Mutational analysis of an antibody Fv designed against a LuxR family transcriptional regulator

Target, a bacterial LuxR family transcriptional regulator: MDQEKKHKLKQEYKQTPQPMGIFRLRNLVNHKILVGSSTSLDKKFNGLQMSLDSGVYPSKDLIRDWTEYGRESFVFEILDELEPRDVPDYQVKADLKALEELWLEKLKPFEERGYNWKNKNKYMAK

Starting Fv, with VH and VL each numbered sequentially: VH: EVKLLESGGGLVKPGGSLKLSCTASGITSGGAVMSWVRQIPEKRLEWVASITPKGTPFYPDSVAGRFTISRDNVRNILYLQMSSLRSEDTALYYCARQALFEYWGQGTLVTVSS VL: DIVMTQAAFSNPVTLGTSASISCRSTKSLLLFDGVNILYWYLQKPGQSPQLLIYQNTKRASGVPNRFSSSGSGTDFTLRISRVEAEDVGVYYCAQMLNGRTTFGGGTKLEIK

Folding the sequences together gives this model.
């Protein structure tokens, strides 16, 4: 517990100051969404663009729509921000994951609604 | 500076044909859905065609089968081929960039009259 | 198709006061994630339409914060605080729910 927490805290110090939290990427033509998290929300969209332009991203549906409709058809939006806690052994990535899971349950961006997988192990197994 | 410029409008008899063009500068139109929207003077705006970067066209029923949208992504030109024109097609025709329609041209006037 | 309805004229307003413009749709524009796919445009005399508000809540680049939109589902209101002479024109609402855009008939802003 202590060693893993120390490692995570050290990594987070190296990346401050960065807005972090939950984002939504929306296809403006069909309104499908991708929900995700990032410790660097201000840089996340550029990273997504690079991955999608190169065709290297887990969602085949998102790659297909990105190619069909073009990047100008997508909007990146911050849904929620996570403020860092000033406490010993702060586990920012665990908090971020818990927040992402709440948003995934709220929005359920799967299948016809969006580009998220309901269960990644299910899809990777096949 | 973003600029969309339509051309090719004019007077045509019912049943006739026209081809409109829209040139873009200051932006790359090839990565965006592009559209034609028409306006009868001082009346409602009406969407009449869209085309994706990959060339997939969409039309409302009012113009389906009569209008053909196309694009040249290398030259940054959008086209609208209109055929079997009717008097109700008389309008100012704008090109615009989707998905927000935040860039519009100045329009080119099409008049269909005997 | 989704029909968008607006009154042709606003209630006249004095410069520096607020104006409200209503828009109604025949189908709910509210998506499952709480976003309304409603847009507002201004067409000033002799000009092309210009985007004011997208997704009912977001101002386009360069649009002053005195422009705002409220409502949800089928009923929406554009509010213009501190109306200025340059705000004169016709205001259109539009829906883009299924990529098949329809526009309202437009509401002309009247001053005085």
């Amino acid at each position: 517990m202590d060693q893993e927490k120390k490692h995570k805290l050290k990594q987070e110090y190296k990346q401050t100051p960065q807005p972090m939290g939950i984002f939504r990427l929306r296809n403006l033509v069909n309104h499908k969404i991708l929900v995700g998290s990032s410790t660097s929300l201000d840089k996340k969209f550029n990273g997504l663009q690079m991955s999608l332009d190169s065709g290297v991203y887990p969602s085949k549906d998102l790659i297909r729509d990105w190619t069909e409709y073009g990047r100008e058809s997508f909007v990146f939006e911050i849904l929620d921000e996570l403020e860092p806690r000033d406490v010993p052994d702060y586990q920012v990535k665990a908090d971020l994951k818990a927040l992402e899971e709440l948003w995934l349950e709220k929005l359920k961006p799967f299948e016809e609604r969006g580009y998220n997988w309901k269960n990644k192990n299910k899809y990777m197994a096949k | 500076e973003v600029k969309l410029l339509e051309s090719g409008g004019g007077l045509v008899k019912p049943g006739g044909s026209l081809k409109l063009s829209c040139t873009a500068s200051g932006i790359t139109s090839g990565g965006a859905v592009m559209s034609w929207v028409r306006q009868i003077p001082e009346k409602r705006l009406e969407w009449v065609a869209s085309i994706t970067p990959k060339g997939t066209p969409f039309y409302p029923d009012s113009v389906a089968g009569r209008f053909t949208i196309s694009r040249d992504n290398v030259r940054n030109i959008l086209y609208l081929q209109m055929s079997s024109l009717r008097s109700e097609d008389t309008a100012l025709y704008y090109c615009a960039r989707q998905a927000l329609f935040e860039y519009w041209g100045q329009g080119t006037l099409v008049t269909v009259s005997s | 198709d989704i029909v968008m309805t607006q009154a042709a004229f606003s209630n006249p307003v004095t410069l520096g006061t607020s104006a409200s413009i209503s828009c109604r749709s025949t189908k709910s524009l509210l998506l499952f994630d709480g976003v309304n796919i409603l847009y507002w445009y201004l067409q000033k005399p002799g000009q092309s339409p210009q985007l004011l508000i997208y997704q009912n809540t977001k101002r386009a680049s360069g649009v002053p914060n005195r422009f705002s939109s409220s409502g949800s589902g089928t009923d929406f209101t554009l509010r213009i605080s501190r109306v200025e002479a340059e705000d004169v024109g016709v205001y259109y609402c539009a829906q883009m729910l299924n990529g098949r855009t329809t526009f309202g008939g437009g509401t002309k802003l009247e001053i005085k």

All structures and binding outcomes described here were predicted computationally, and none was measured.

Trial 1 combined VL L31I and D33E. In the starting design, VL Leu31 lay against target His31, while VL Asp33 formed salt bridges with target Arg24 and Arg26 and touched Leu107. All told, the variant was predicted to bind far more weakly. It could not be placed reliably on the target. Both mutations conserve chemistry, suggesting that side-chain shape or length mattered at one or both positions.

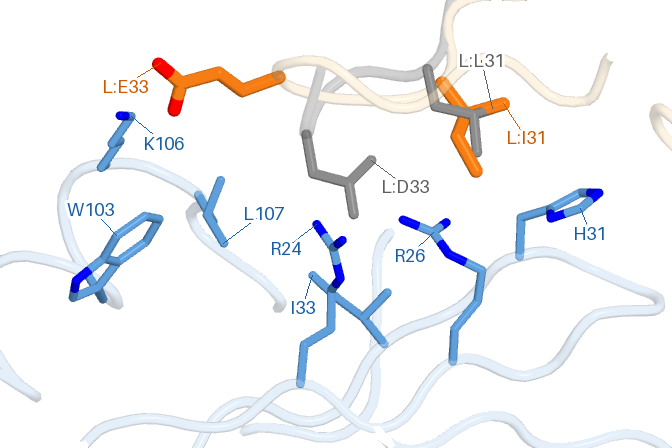
VL D33E and L31I overlaid on the earlier pose near target Arg24, Arg26, His31 and Leu107, with old side chains gray, new ones orange and target residues blue. Throughout, dashed lines are the polar contacts of just the one model drawn; a bond that most other predictions lack is treated as absent in the text.

Trial 2 introduced VH P53V in CDR-H2, where the proline rested on target Tyr69. With this mutation, predicted binding improved. The valine kept that contact and added a main-chain hydrogen bond to the backbone of target Glu68, and VH Ala99 reached target Ser73. Unlike proline, valine has a backbone NH to donate, which may explain the gain. This variant became the parent sequence.

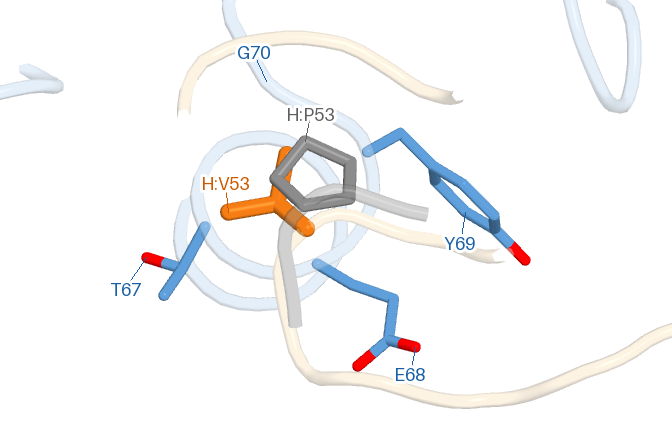
VH P53V beside target Glu68 and Tyr69.

Trial 3 paired VH K54S with VL Q55R. VH Lys54 contacted target Thr67 and Glu68, and VL Gln55 grazed target Arg26, Leu28, Val75 and Glu77. The variant was expected to bind much less strongly. The serine only brushed Glu68, while the new arginine paired with Glu77 but sat near the like-charged Arg26. The pose shifted, breaking the hydrogen bonds from VH Thr52 and Thr56 to Glu68 and the salt bridge from VL Lys58 to Glu77. Lost packing and charge repulsion may both have contributed.

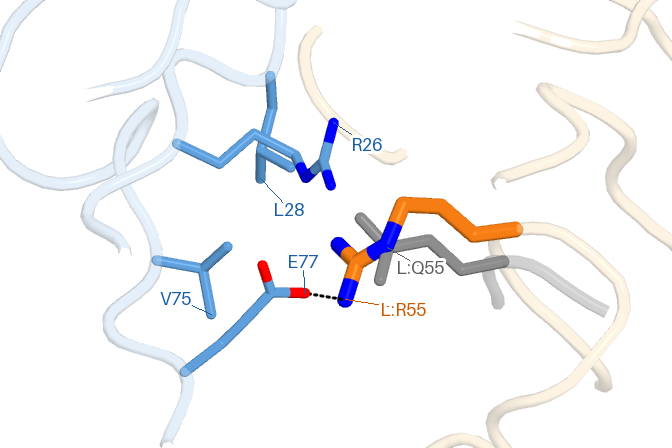
VL Q55R among target Arg26, Leu28, Val75 and Glu77.

Trial 4 tested VH T52E with VL Y39F. VH Thr52 hydrogen-bonded to target Glu68 and lay against Tyr69, whereas VL Tyr39 hardly reached target Leu28. Overall, modelled binding was far weaker. No dependable pose emerged. A carboxylate beside Glu68 would plausibly be repelled, although the effect of removing the tyrosine hydroxyl was not separated out.

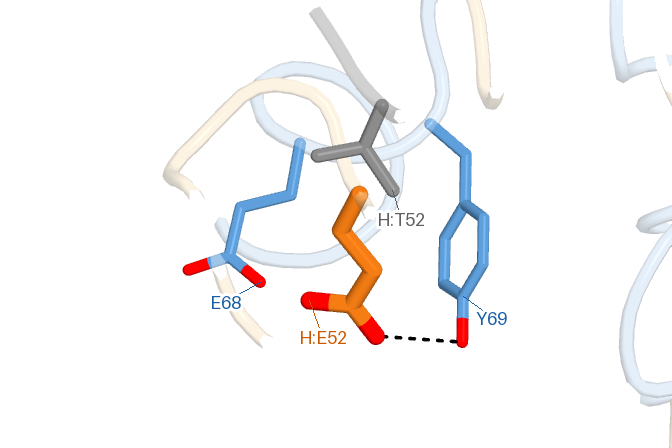
VH T52E beside target Glu68 and Tyr69.

Trial 5 made the single mutation VL D33N in CDR-L1, at the aspartate that paired with target Arg24 and Arg26. When it was introduced into the parent sequence, predicted binding declined sharply. The position of the Fv became uncertain. Asparagine is similar in size but neutral, so it probably gave up the salt bridges without supplying anything in their place.

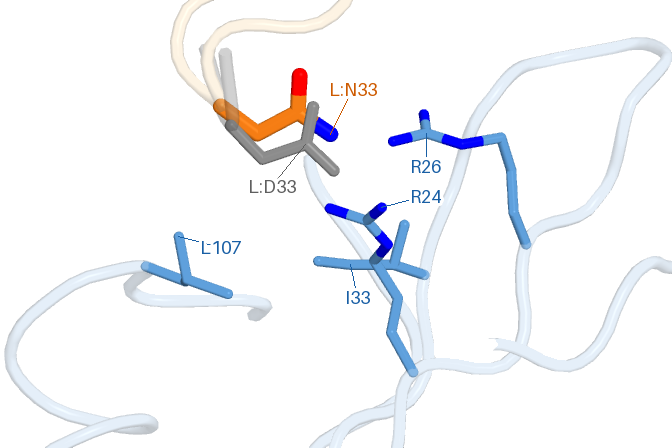
VL D33N overlaid on the earlier pose near target Arg24 and Arg26.

Trial 6 combined VH T52S with the reversion V53P. Both original residues hydrogen-bonded to target Glu68 and contacted Tyr69. The variant was expected to bind about as strongly, and the parent sequence was retained. The pose was different, however, with the serine hydrogen-bonded to target Asp80 and the proline against Leu82. The result therefore did not show that the original site tolerated these mutations.

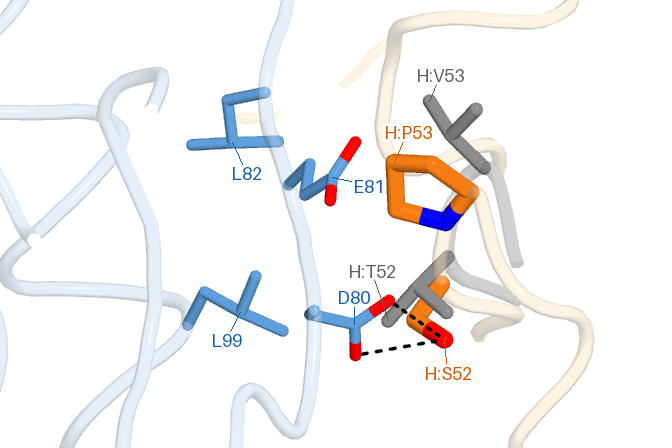
VH T52S and V53P near target Asp80 and Leu82, with the earlier Fv overlaid on the new pose.

Trial 7 introduced VH A99L and VL F32L. VH Ala99 touched target Leu28 and Ser73, and VL Phe32 lay against target Ile33 and Arg113. Taken together, the mutations gave far weaker computed binding. VH Leu99 added contact with target Val29, but VL Leu32 lost Ile33, and VH Arg97 lost its packing against target Glu72. Crowding by the larger residue or the shorter reach of the smaller one could have been responsible.

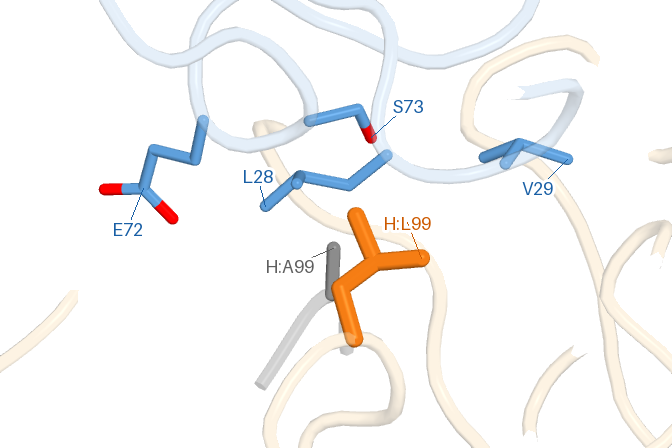
VH A99L among target Leu28, Val29, Glu72 and Ser73.

Trial 8 examined VL D33F, again replacing the salt-bridge partner of target Arg24 and Arg26. With this mutation in the parent sequence, predicted binding declined. The ring settled against target Arg26, His31 and Ile33, and VL Gln55 gained a hydrogen bond to Arg26, but VH Arg97 and Ala99 lost packing contacts. Aromatic packing apparently compensated only in part for the missing charge.

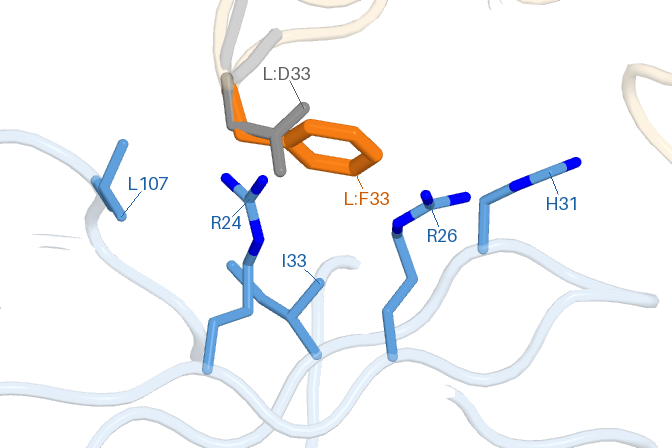
VL D33F near target Arg24, Arg26, His31 and Ile33.

Trial 9 introduced VH A99H in CDR-H3, where the alanine met target Leu28 and Ser73. The variant was expected to bind less strongly. Histidine touched the same residues, so the contacts did not explain the decline. A preference for a small side chain here would fit both this result and trial 7.

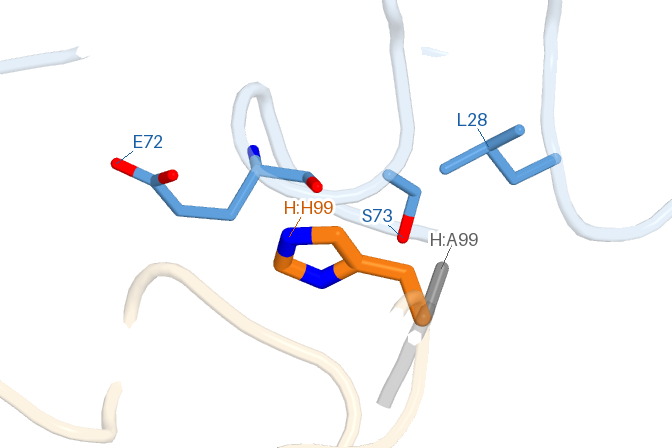
VH A99H beside target Leu28, Glu72 and Ser73.

Trial 10 combined VL F32Y and Y39W. The phenylalanine contacted target Ile33 and Arg113, and the tyrosine skimmed target Leu28. On balance, the variant was predicted to bind more weakly. VL Tyr32 kept only Arg113, and VL Trp39 made no lasting contact. VH Gly31 gained a backbone hydrogen bond to target Glu72, but VH Arg97 and Ala99 lost packing. Added bulk at either position may have altered how the loops sat.

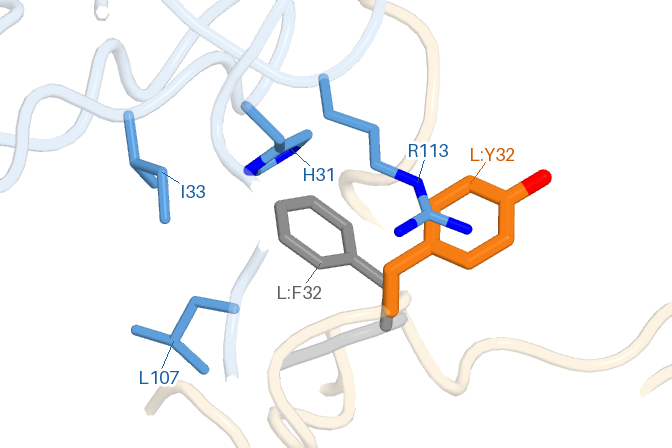
VL F32Y near target Ile33 and Arg113.

Trial 11 tested VL D33Y at the aspartate facing target Arg24 and Arg26. On its introduction, modelled binding held about steady, and the parent sequence was kept. The tyrosine lay against both arginines and target Ile33 and hydrogen-bonded to the backbone of target His31. VL Gln55 also bonded to Arg26, although VL Lys58 approached that like charge and some packing elsewhere was lost. The hydroxyl may explain why tyrosine made up for the salt bridges when phenylalanine did not.

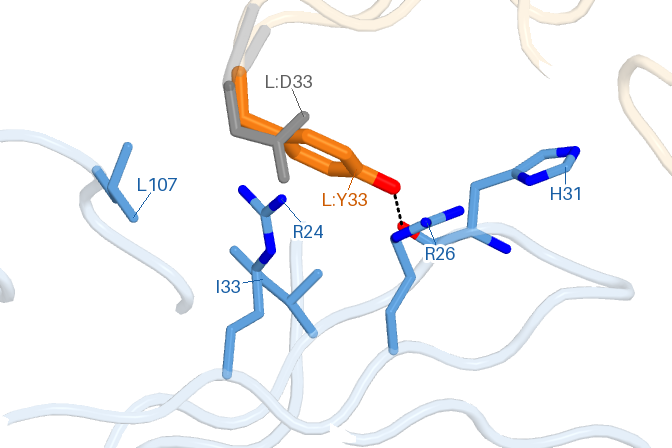
VL D33Y among target Arg24, Arg26, His31 and Ile33.

Trial 12 paired VH L100F with VL F32H. VH Leu100 rested on target Leu28, and VL Phe32 on target Ile33 and Arg113. The variant was expected to bind less strongly. VH Phe100 kept Leu28, but VL His32 lost Ile33, and VH packing against target Glu72 and Ser73 fell away. Every replacement of VL Phe32 had lost Ile33, suggesting that phenylalanine fitted best, though none was tested alone.

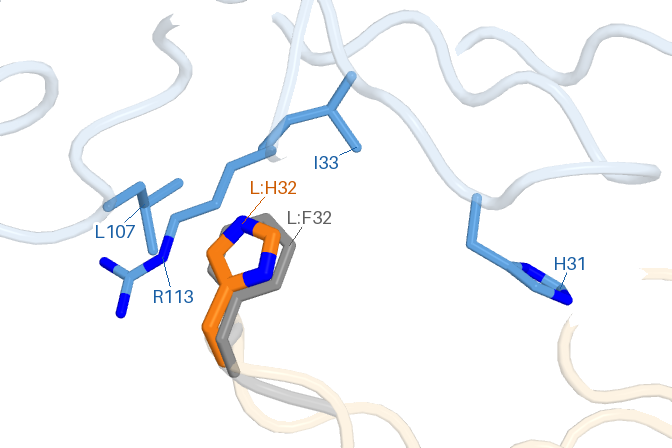
VL F32H near target Ile33 and Arg113.

Trial 13 combined VL I37Y and Y39S. The isoleucine abutted target His31, and the tyrosine made marginal contact with target Leu28. All told, computed binding was far weaker. No reliable pose was available to explain this. A large ring may not have fitted beside His31, or VL Tyr39 may have supported the surrounding loops.

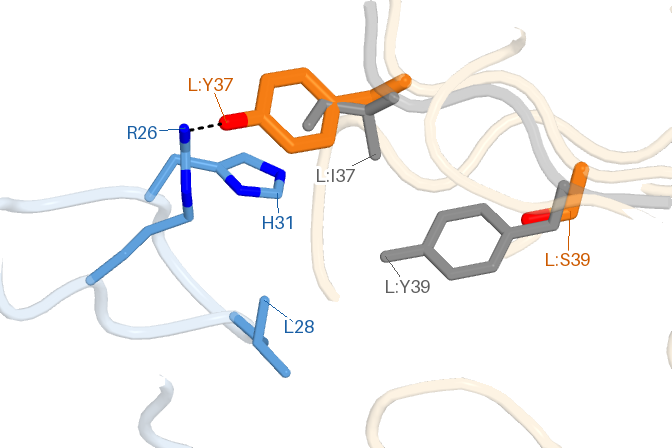
VL I37Y and Y39S near target Arg26, Leu28 and His31.

Trial 14 introduced VH F101M and VL I37T. VH Phe101 had no persistent target contact, while VL Ile37 touched target His31. When both mutations entered the parent sequence, predicted binding improved. The threonine kept His31, and the methionine still made no stable contact. VL Asp33 gained packing against target Arg24, while VH Ala99 lost target Leu28 and Ser73. The contacts gave no clear explanation, although the loops may have settled differently. Both mutations were carried forward.

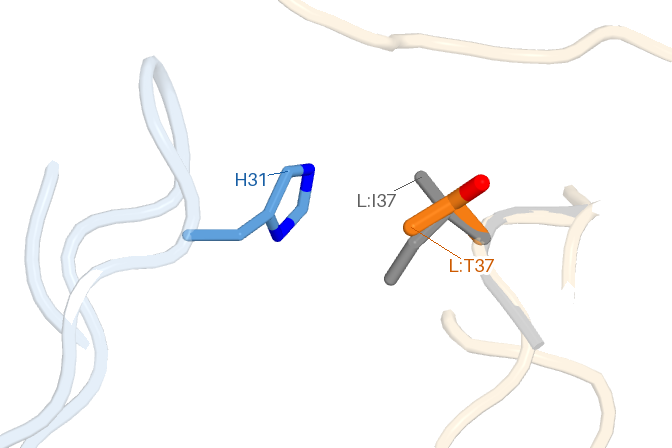
VL I37T beside target His31.

Trial 15 combined VH K54R and F58W in CDR-H2. The lysine lay along target Thr67 and Glu68, and the phenylalanine had no consistent target contact. The variant was expected to bind more strongly than the parent sequence. Arginine preserved the contacts of lysine, and tryptophan reached target Val29. The larger ring plausibly added hydrophobic contact, but neither mutation was tested alone. Both were retained.

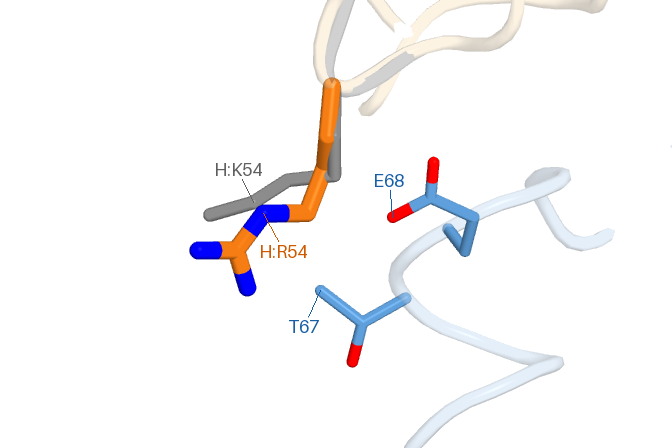
VH K54R beside target Thr67 and Glu68.

The best design overall carried VH P53V, K54R, F58W and F101M with VL I37T. Its interface was modelled with confidence, and it was predicted to bind far more strongly than the starting Fv.

Final Fv: VH: EVKLLESGGGLVKPGGSLKLSCTASGITSGGAVMSWVRQIPEKRLEWVASITVRGTPWYPDSVAGRFTISRDNVRNILYLQMSSLRSEDTALYYCARQALMEYWGQGTLVTVSS VL: DIVMTQAAFSNPVTLGTSASISCRSTKSLLLFDGVNTLYWYLQKPGQSPQLLIYQNTKRASGVPNRFSSSGSGTDFTLRISRVEAEDVGVYYCAQMLNGRTTFGGGTKLEIK

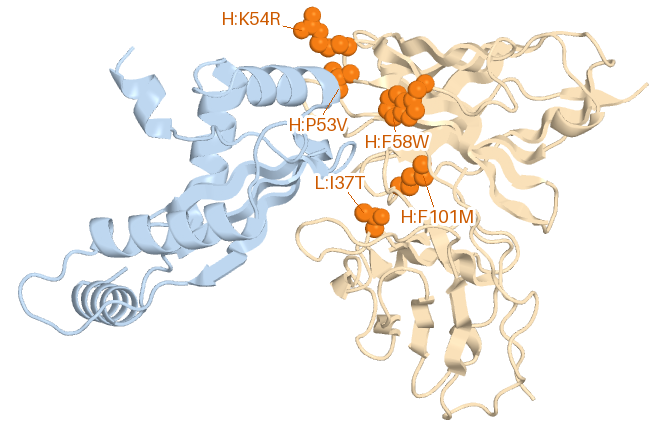
The final complex, with the target pale blue, the Fv pale orange and side chains that differ from the start as orange spheres.

The predictions favored a binder that engaged both an acidic and a basic patch on this target. At the acidic helical patch, the hydroxyls of VH Thr52 and Thr56 and the backbone of VH Val53 suited target Glu68, with the long, basic VH Arg54 alongside. VH Val33 and Val53 covered target Tyr69, and VH Arg97 paired with target Glu72. At the basic strand, target Arg24 and Arg26 favored aspartate at VL 33, with tyrosine a comparable alternative, while VL Lys58 paired with the nearby target Glu77.

Mostly nonpolar contacts completed the favored interface: VH Leu100 and Trp58 against target Leu28 and Val29, VL Leu31 and the compact Thr37 against target His31, and VL Phe32 against target Ile33 and Arg113. The backbone of VL Met96 also bonded to target His31. The predictions disfavored asparagine or phenylalanine at VL 33 and added bulk at VH 99. On the weaker evidence of paired mutations, they also argued against an acid at VH 52, serine at VH 54, arginine at VL 55, a large ring at VL 37, and replacement of VL Phe32 or Tyr39.